# Mutating a minibinder against a Gemmatimonadota HMA domain protein

The target is a protein from Gemmatimonadota that contains an HMA (heavy-metal-associated) domain. The binder is a three-helix minibinder of 77 residues.

Target sequence: MAEPKECGCHVRPLEPKAVPPDRATVTACLAVWGMGCPNCATRVRNALVGLQGVAATYVSLAPPIASVRYDPASVTESDLIAAVAGAAAGTSHEYWARILL

Starting binder: SKKDEVKKEILELIEELAEKWEKHIKKAKKDGDEEELKAFEDIMEKLKKKAKEIFEEDDEEAIAEFKSVVKELLKMA

This is the structural model for those sequences.
Amino acid sequence: MAEPKECGCHVRPLEPKAVPPDRATVTACLAVWGMGCPNCATRVRNALVGLQGVAATYVSLAPPIASVRYDPASVTESDLIAAVAGAAAGTSHEYWARILL
Amino acid sequence: SKKDEVKKEILELIEELAEKWEKHIKKAKKDGDEEELKAFEDIMEKLKKKAKEIFEEDDEEAIAEFKSVVKELLKMA
Repeated sequence: MAEPKECGCHVRPLEPKAVPPDRATVTACLAVWGMGCPNCATRVRNALVGLQGVAATYVSLAPPIASVRYDPASVTESDLIAAVAGAAAGTSHEYWARILL
Repeated sequence: SKKDEVKKEILELIEELAEKWEKHIKKAKKDGDEEELKAFEDIMEKLKKKAKEIFEEDDEEAIAEFKSVVKELLKMA
């Protein structure tokens, strides 16, 4: 069995940057694959809130879904998908996402 | 009509999704997991709003695509 440190190291939740509420007008629903533990969910959340223009992100591990409220002038759907994939950087995990709604 | 039957089927699928998610919502409340609760709330709200928009437009292709999305969410539940 793999050591918990390699897969389950604690990940601190990041705070979203301030986004004017009237600019974060879109909420996206994402399906997310590859999350196997709560730290995975936190990594995905952190990658999404780290994008300039994301006002809020909420990630569920089971079922593996996320909501992202964002400013569509600052963030594209491609940016959201890339952020999820990039959240696995430096880990043995692999994540990917699809926009459902 | 066929469109009315598909719209009814979609509403039934959304109700089924809400029922399946009830177990997850109860667990999230018990665990104090506000992140999961917010995700469920956002997605259910988006689903209901999208259903209203698509049903009002009454576009057969858009209705069929929306049904596919709801079925995908059910598979994940």

The site is mostly a face of the target's β-sheet. Cys29, Ala31, Tyr58, Ile65, Leu100 and Leu101 offer nonpolar surface, alongside polar Thr27, Ser60, Ser67 and Arg98. A loop from Leu61 to Pro64 borders the sheet, and Arg45 sits on a nearby helix.

All structures and outcomes here are computed predictions about the interface, and none is a laboratory measurement. Each mutant is built on the running best and compared with it.

## Trp21Phe

The Trp21Phe mutant scores about level with the starting design, which remains the running best. In the binder's first helix, tryptophan rests against the target's Pro63 and Ile65, while the smaller phenylalanine makes no consistent target contact. Binder Ile43 picks up target Ser67, which may offset the loss.

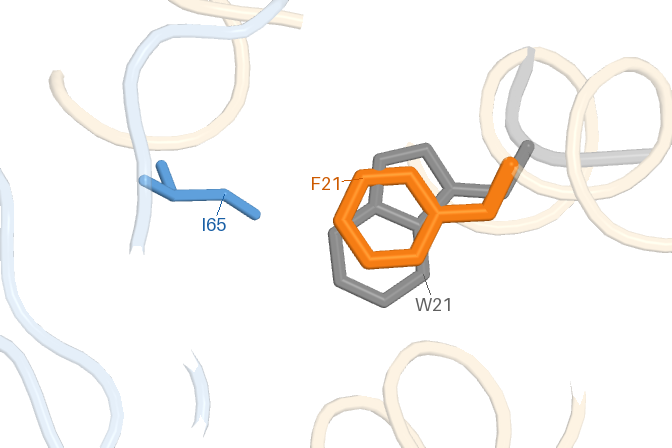
Trp21Phe near target Ile65, with the old binder overlaid on the new pose, the old side chain gray, the new one orange and the target blue. Only one of the repeated predictions is pictured each time, with dashes for its possible hydrogen bonds; the text goes by what most predictions agree on, which may be fewer bonds.

## His24Met, Glu35Tyr and Asp42Tyr

Together, His24Met, Glu35Tyr and Asp42Tyr are predicted to weaken binding, and they are dropped. Met24 still touches target Pro63 but cannot make histidine's hydrogen bond to the Ala62 backbone. In the second helix, Tyr35 swaps a salt bridge with target Arg45 for packing against Arg45 and Tyr58. Tyr42 leaves target Ser67, aspartate's hydrogen-bond partner, for Tyr58. The new packing may not repay the lost polar interactions, though no single mutation can be blamed.

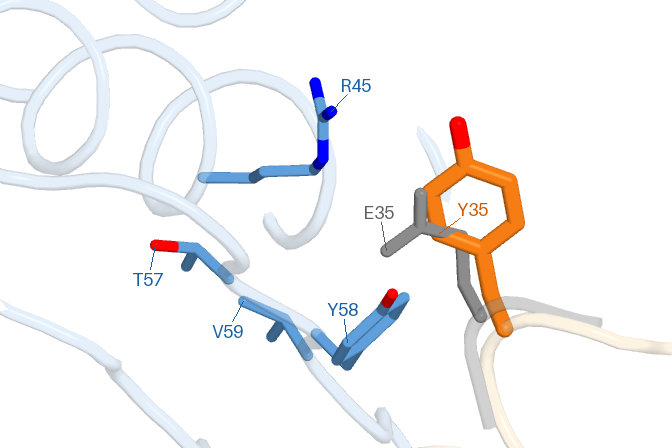
Glu35Tyr with target Arg45, Thr57, Tyr58 and Val59.

## Glu34His, Glu35Asn and Lys38Met

With Glu34His, Glu35Asn and Lys38Met, the modelled interface improves, and this mutant becomes the running best. All three lie in the second helix. His34 grazes target Tyr58, where glutamate had no stable contact. Asn35 gives up the salt bridge and only brushes target Arg45, Thr57, Tyr58 and Val59. Met38 lies against Tyr58 as lysine did, and binder Glu36 gains a hydrogen bond to target Ser60.

An uncharged methionine plausibly suits the aromatic ring, but the credit belongs to the group.

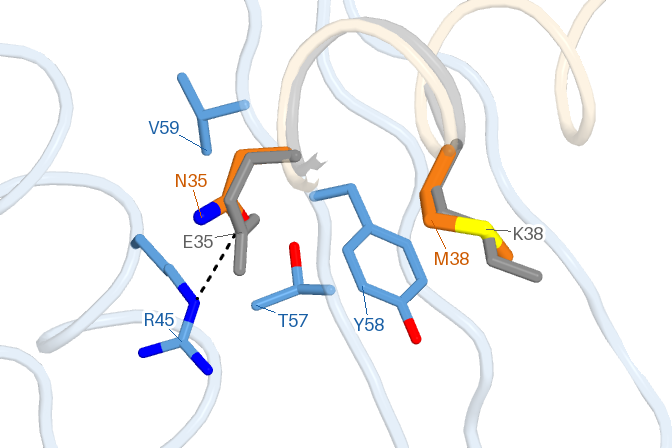
Glu35Asn and Lys38Met beside target Arg45, Thr57, Tyr58 and Val59.

## Glu36Asp, Ala39Met and Met76Glu

The combination of Glu36Asp, Ala39Met and Met76Glu scores below the running best and is set aside. Glu36 hydrogen-bonds to target Ser60 and the Leu61 backbone, whereas the shorter aspartate hardly reaches Ser60. Met39 extends alanine's contact with target Tyr58 to Ser60, Ile65 and Ala66. In the third helix, Glu76 keeps target Pro64 but loses methionine's contacts with Ala31 and Ile65.

Binder Asn35 engages target Tyr58 and Val59 more closely, but His24 loses its hydrogen bond and Phe40 leaves target Ile65. Crowding at 39 or a charge beside nonpolar surface at 76 could be responsible.

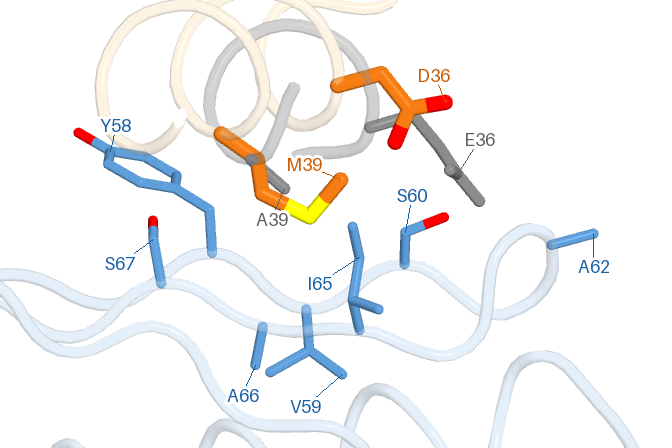
Ala39Met and Glu36Asp facing target Tyr58, Val59, Ser60, Ala62, Ile65, Ala66 and Ser67.

## Asp31Asn

Asp31Asn leaves the modelled interface about as good as before and is not kept. Neither side chain, at the end of the first helix, steadily touches the target. A new contact between binder Lys46 and target Thr27 brings no evident benefit.

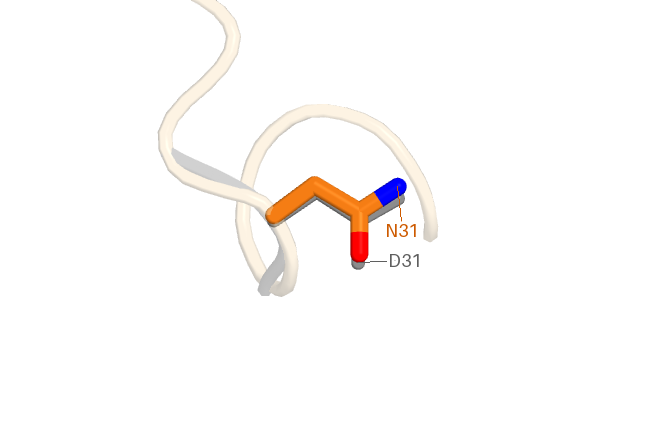
Asp31Asn, with no target residue close enough to draw.

## Ala62Glu

The binder's Ala62Glu mutant scores on a par with the running best, which stands. This third-helix position has no lasting target contact with either residue, so the added charge probably just faces solvent.

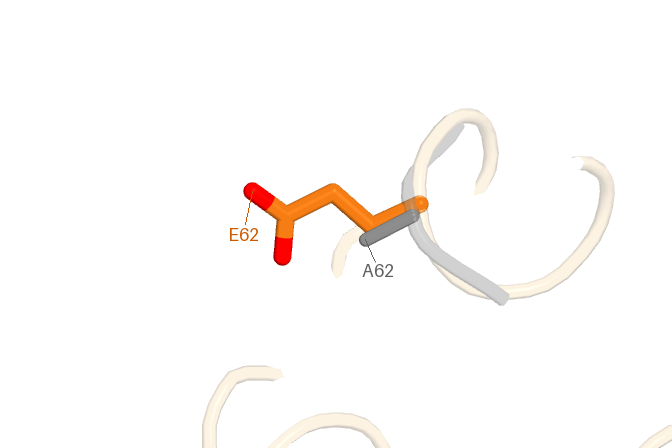
Binder Ala62Glu, with no target residue in drawing range.

## Glu36Ser

Glu36Ser is predicted to strengthen binding greatly and becomes the running best. Serine still packs against target Ser60, without glutamate's hydrogen bonds to Ser60 and Leu61. New packing appears elsewhere: binder His24 against target Ala62, Phe40 against Ser60, and Lys46 against Thr27.

A small, neutral residue may let the binder settle closer and avoid the cost of stripping water from a carboxylate. The earlier aspartate was shorter than glutamate but still charged, although its companion mutations blur that comparison.

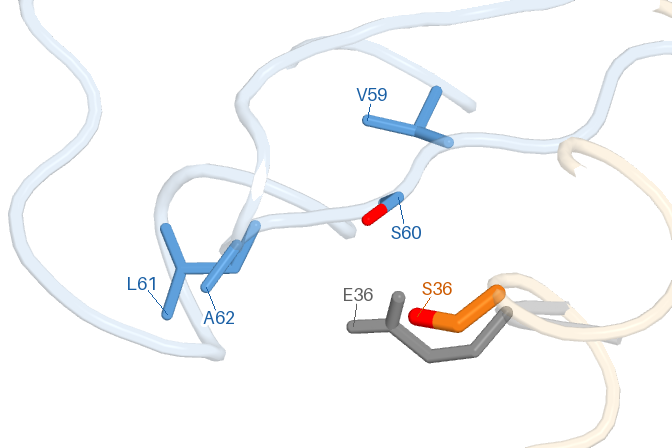
Glu36Ser next to target Val59, Ser60, Leu61 and Ala62.

## Lys46Met, Leu47Val and Glu56Ala

The modelled interface deteriorates with Lys46Met, Leu47Val and Glu56Ala, all in the second helix, so none is kept. Lys46 packs against target Thr27 and Leu101 and hydrogen-bonds to their backbones. Methionine loses those bonds but extends the packing to Ala28 and Cys29. Val47 only skims target Leu101, which leucine packed against, and position 56 makes no regular contact either way. Binder His24 also loses its packing against target Ala62. Either the missing bonds or the shorter side chain at 47 might explain the decline.

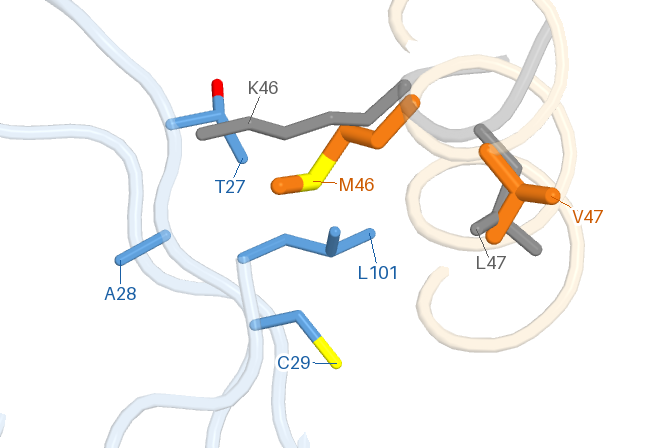
Lys46Met and Leu47Val with target Thr27, Ala28, Cys29 and Leu101.

## Glu12Pro, Lys46Met and Glu65Arg

Combining Glu12Pro, Lys46Met and Glu65Arg makes little predicted difference, and the running best holds. Binder positions 12 and 65 have no steady target contact before or after, though proline generally strains a helix. Met46 again trades hydrogen bonds for broader packing, and binder Glu72 slips off target Leu100. Methionine seems tolerable at 46, which shifts suspicion for the previous decline toward Leu47Val.

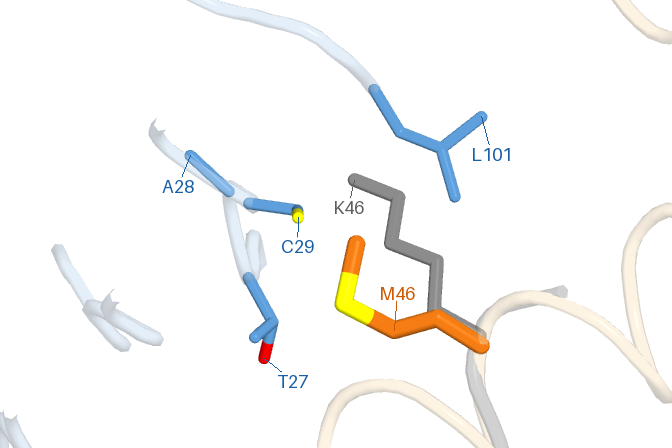
Lys46Met against target Thr27, Ala28, Cys29 and Leu101.

## Val69Ser

Val69Ser scores much like the running best and is not adopted. Valine, in the third helix, packs against target Leu100 and Leu101. Serine keeps the Leu101 contact and hydrogen-bonds to the Leu100 backbone, apparently an even exchange for the nonpolar surface it gives up.

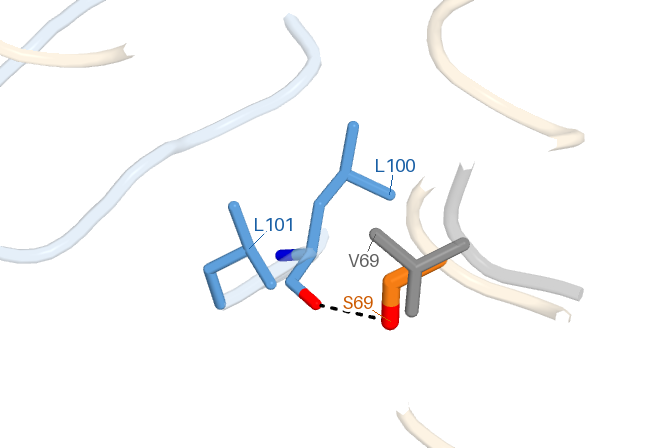
Val69Ser beside target Leu100 and Leu101.

## Glu56Ala

On its own, Glu56Ala leaves predicted binding essentially unchanged and is passed over. Neither residue holds a target contact, although binder Glu72 loses its packing against target Leu100. This mutation is therefore an unlikely cause of the earlier triple mutant's decline.

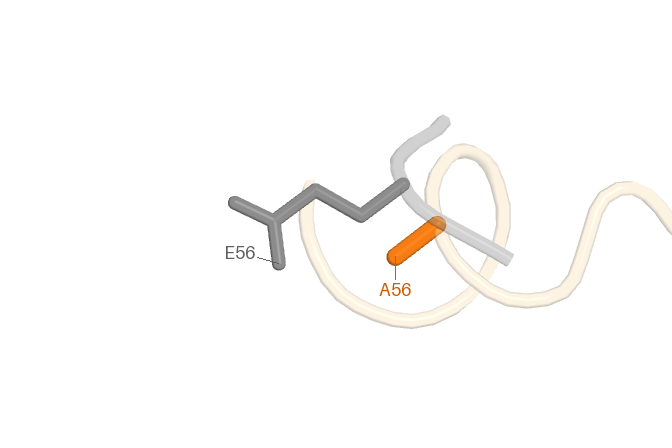
Glu56Ala, with no target residue near enough to show.

## Trp21Phe on the Ser36 background

Here Trp21Phe is predicted to weaken binding, so tryptophan stays. Both rings contact target Ile65, but with phenylalanine, binder His24 loses its hydrogen bond and packing with target Ala62, and Lys46 loses its packing with Thr27.

The same mutation was neutral in the starting design. Those two packing contacts arrived with Ser36, so the larger ring may support a close fit that the starting design lacked.

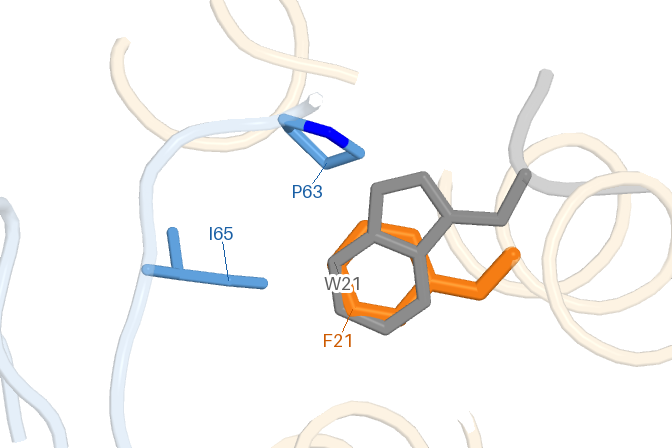
Trp21Phe with target Pro63 and Ile65.

## Ala39Trp, Asp42Trp and Met76Tyr

The mutant carrying Ala39Trp, Asp42Trp and Met76Tyr scores far below the running best and is discarded. Previously, Ala39 met target Tyr58, Asp42 bonded to Ser67, and Met76 covered Ala31, Pro64 and Ile65. The new complex cannot be placed with confidence, so its contacts explain nothing. Three bulky rings may simply be too much for this interface.

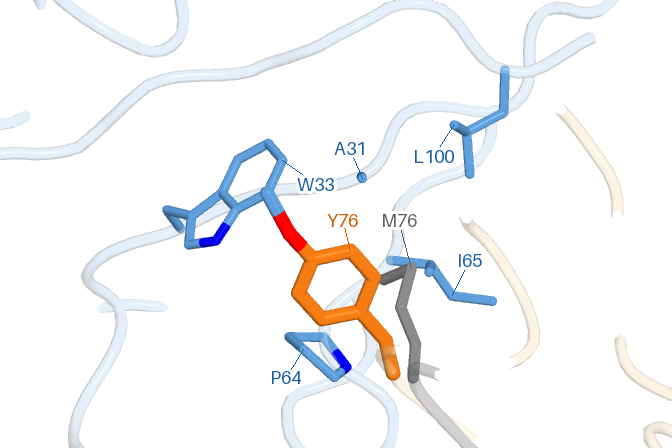
Met76Tyr with target Ala31, Trp33, Pro64, Ile65 and Leu100.

## Asn35Tyr

With Asn35Tyr the modelled interface is neither better nor worse, and asparagine is retained. Tyrosine packs against target Arg45 and Tyr58, which asparagine only brushed. The extra contact earns nothing apparent, suggesting that this position is permissive and that Tyr35 was not the main problem in the earlier triple mutant.

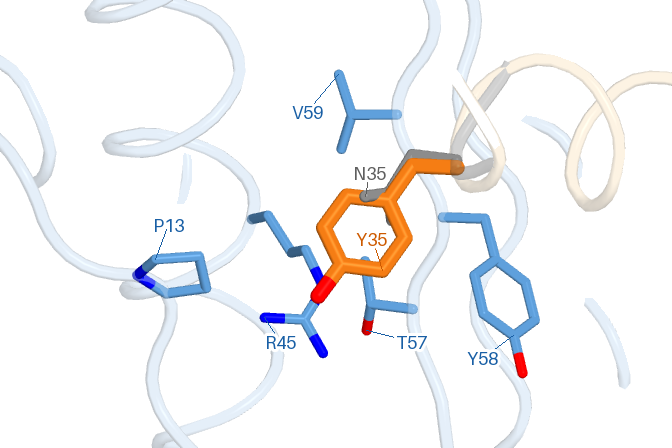
Asn35Tyr among target Pro13, Arg45, Thr57, Tyr58 and Val59.

## Asp42Ile

Asp42Ile scores about even with the running best and is not carried forward. Isoleucine gives up the hydrogen bond to target Ser67 but packs against both Ser67 and Tyr58, while binder Lys46 loses its packing with target Thr27. Moderate nonpolar bulk seems able to replace that bond.

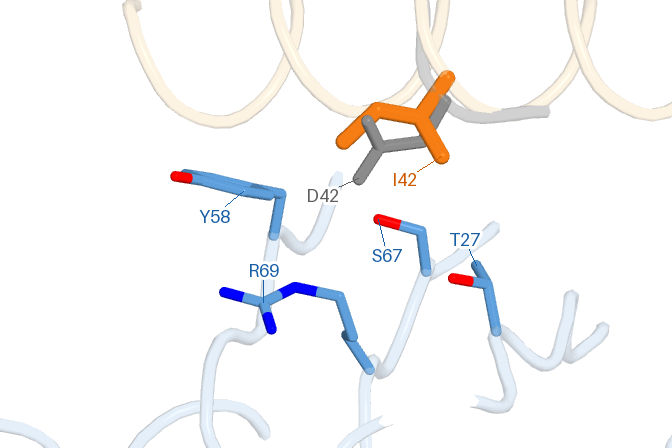
Asp42Ile with target Thr27, Tyr58, Ser67 and Arg69.

## Asn35Glu, Lys46Met and Leu47Val

Asn35Glu, Lys46Met and Leu47Val together are predicted to weaken binding and are dropped. Glu35 restores the salt bridge to target Arg45, packs against Tyr58 and hydrogen-bonds to the Val59 backbone, yet the mutant still falls short. Met46 again exchanges hydrogen bonds for packing, and Val47 scarcely reaches target Leu101. Both mutants containing Leu47Val decline, making it the likeliest cause, though it never appears without Lys46Met.

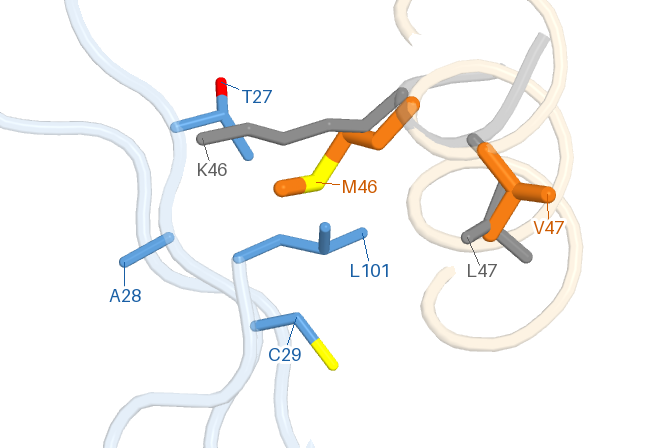
Lys46Met and Leu47Val facing target Thr27, Ala28, Cys29 and Leu101.

## The final design

The best design overall carries Glu34His, Glu35Asn, Glu36Ser and Lys38Met. It scores far above the start, and its interface is predicted with confidence.

Final binder: SKKDEVKKEILELIEELAEKWEKHIKKAKKDGDHNSLMAFEDIMEKLKKKAKEIFEEDDEEAIAEFKSVVKELLKMA

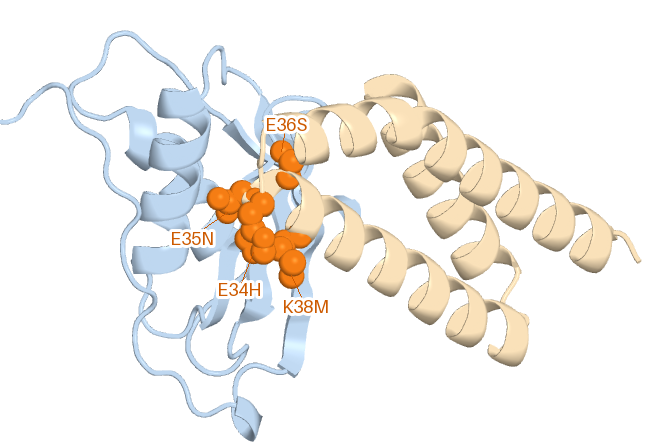
The whole final complex, with the target pale blue, the binder pale orange and the side chains that differ from the start as orange spheres.

## What this target wants

The predictions favor a largely nonpolar binding face. Binder Trp21, Phe40, Ile43 and Met76 gather around target Ile65, while Leu47, Phe66, Val69 and Leu73 cover target Leu100 and Leu101. Met38 and Ala39 meet target Tyr58.

The clearest predicted gain comes from small, neutral serine at binder position 36, opposite target Ser60. Around the edges, binder His24 bonds to the target's Ala62 backbone, Lys46 to the Thr27 and Leu101 backbones, and Asp42 to Ser67, while Glu72 pairs with target Arg98. There appears to be room for isoleucine at 42, methionine at 46 or serine at 69, and the salt bridge to target Arg45 looks dispensable.

The predictions argue against glutamate at 36 and against shrinking Trp21 once Ser36 is present. Less certainly, because these mutations came in groups, they disfavor shortening Leu47, replacing His24, putting a charge at 76, or loading 39, 42 and 76 with large rings.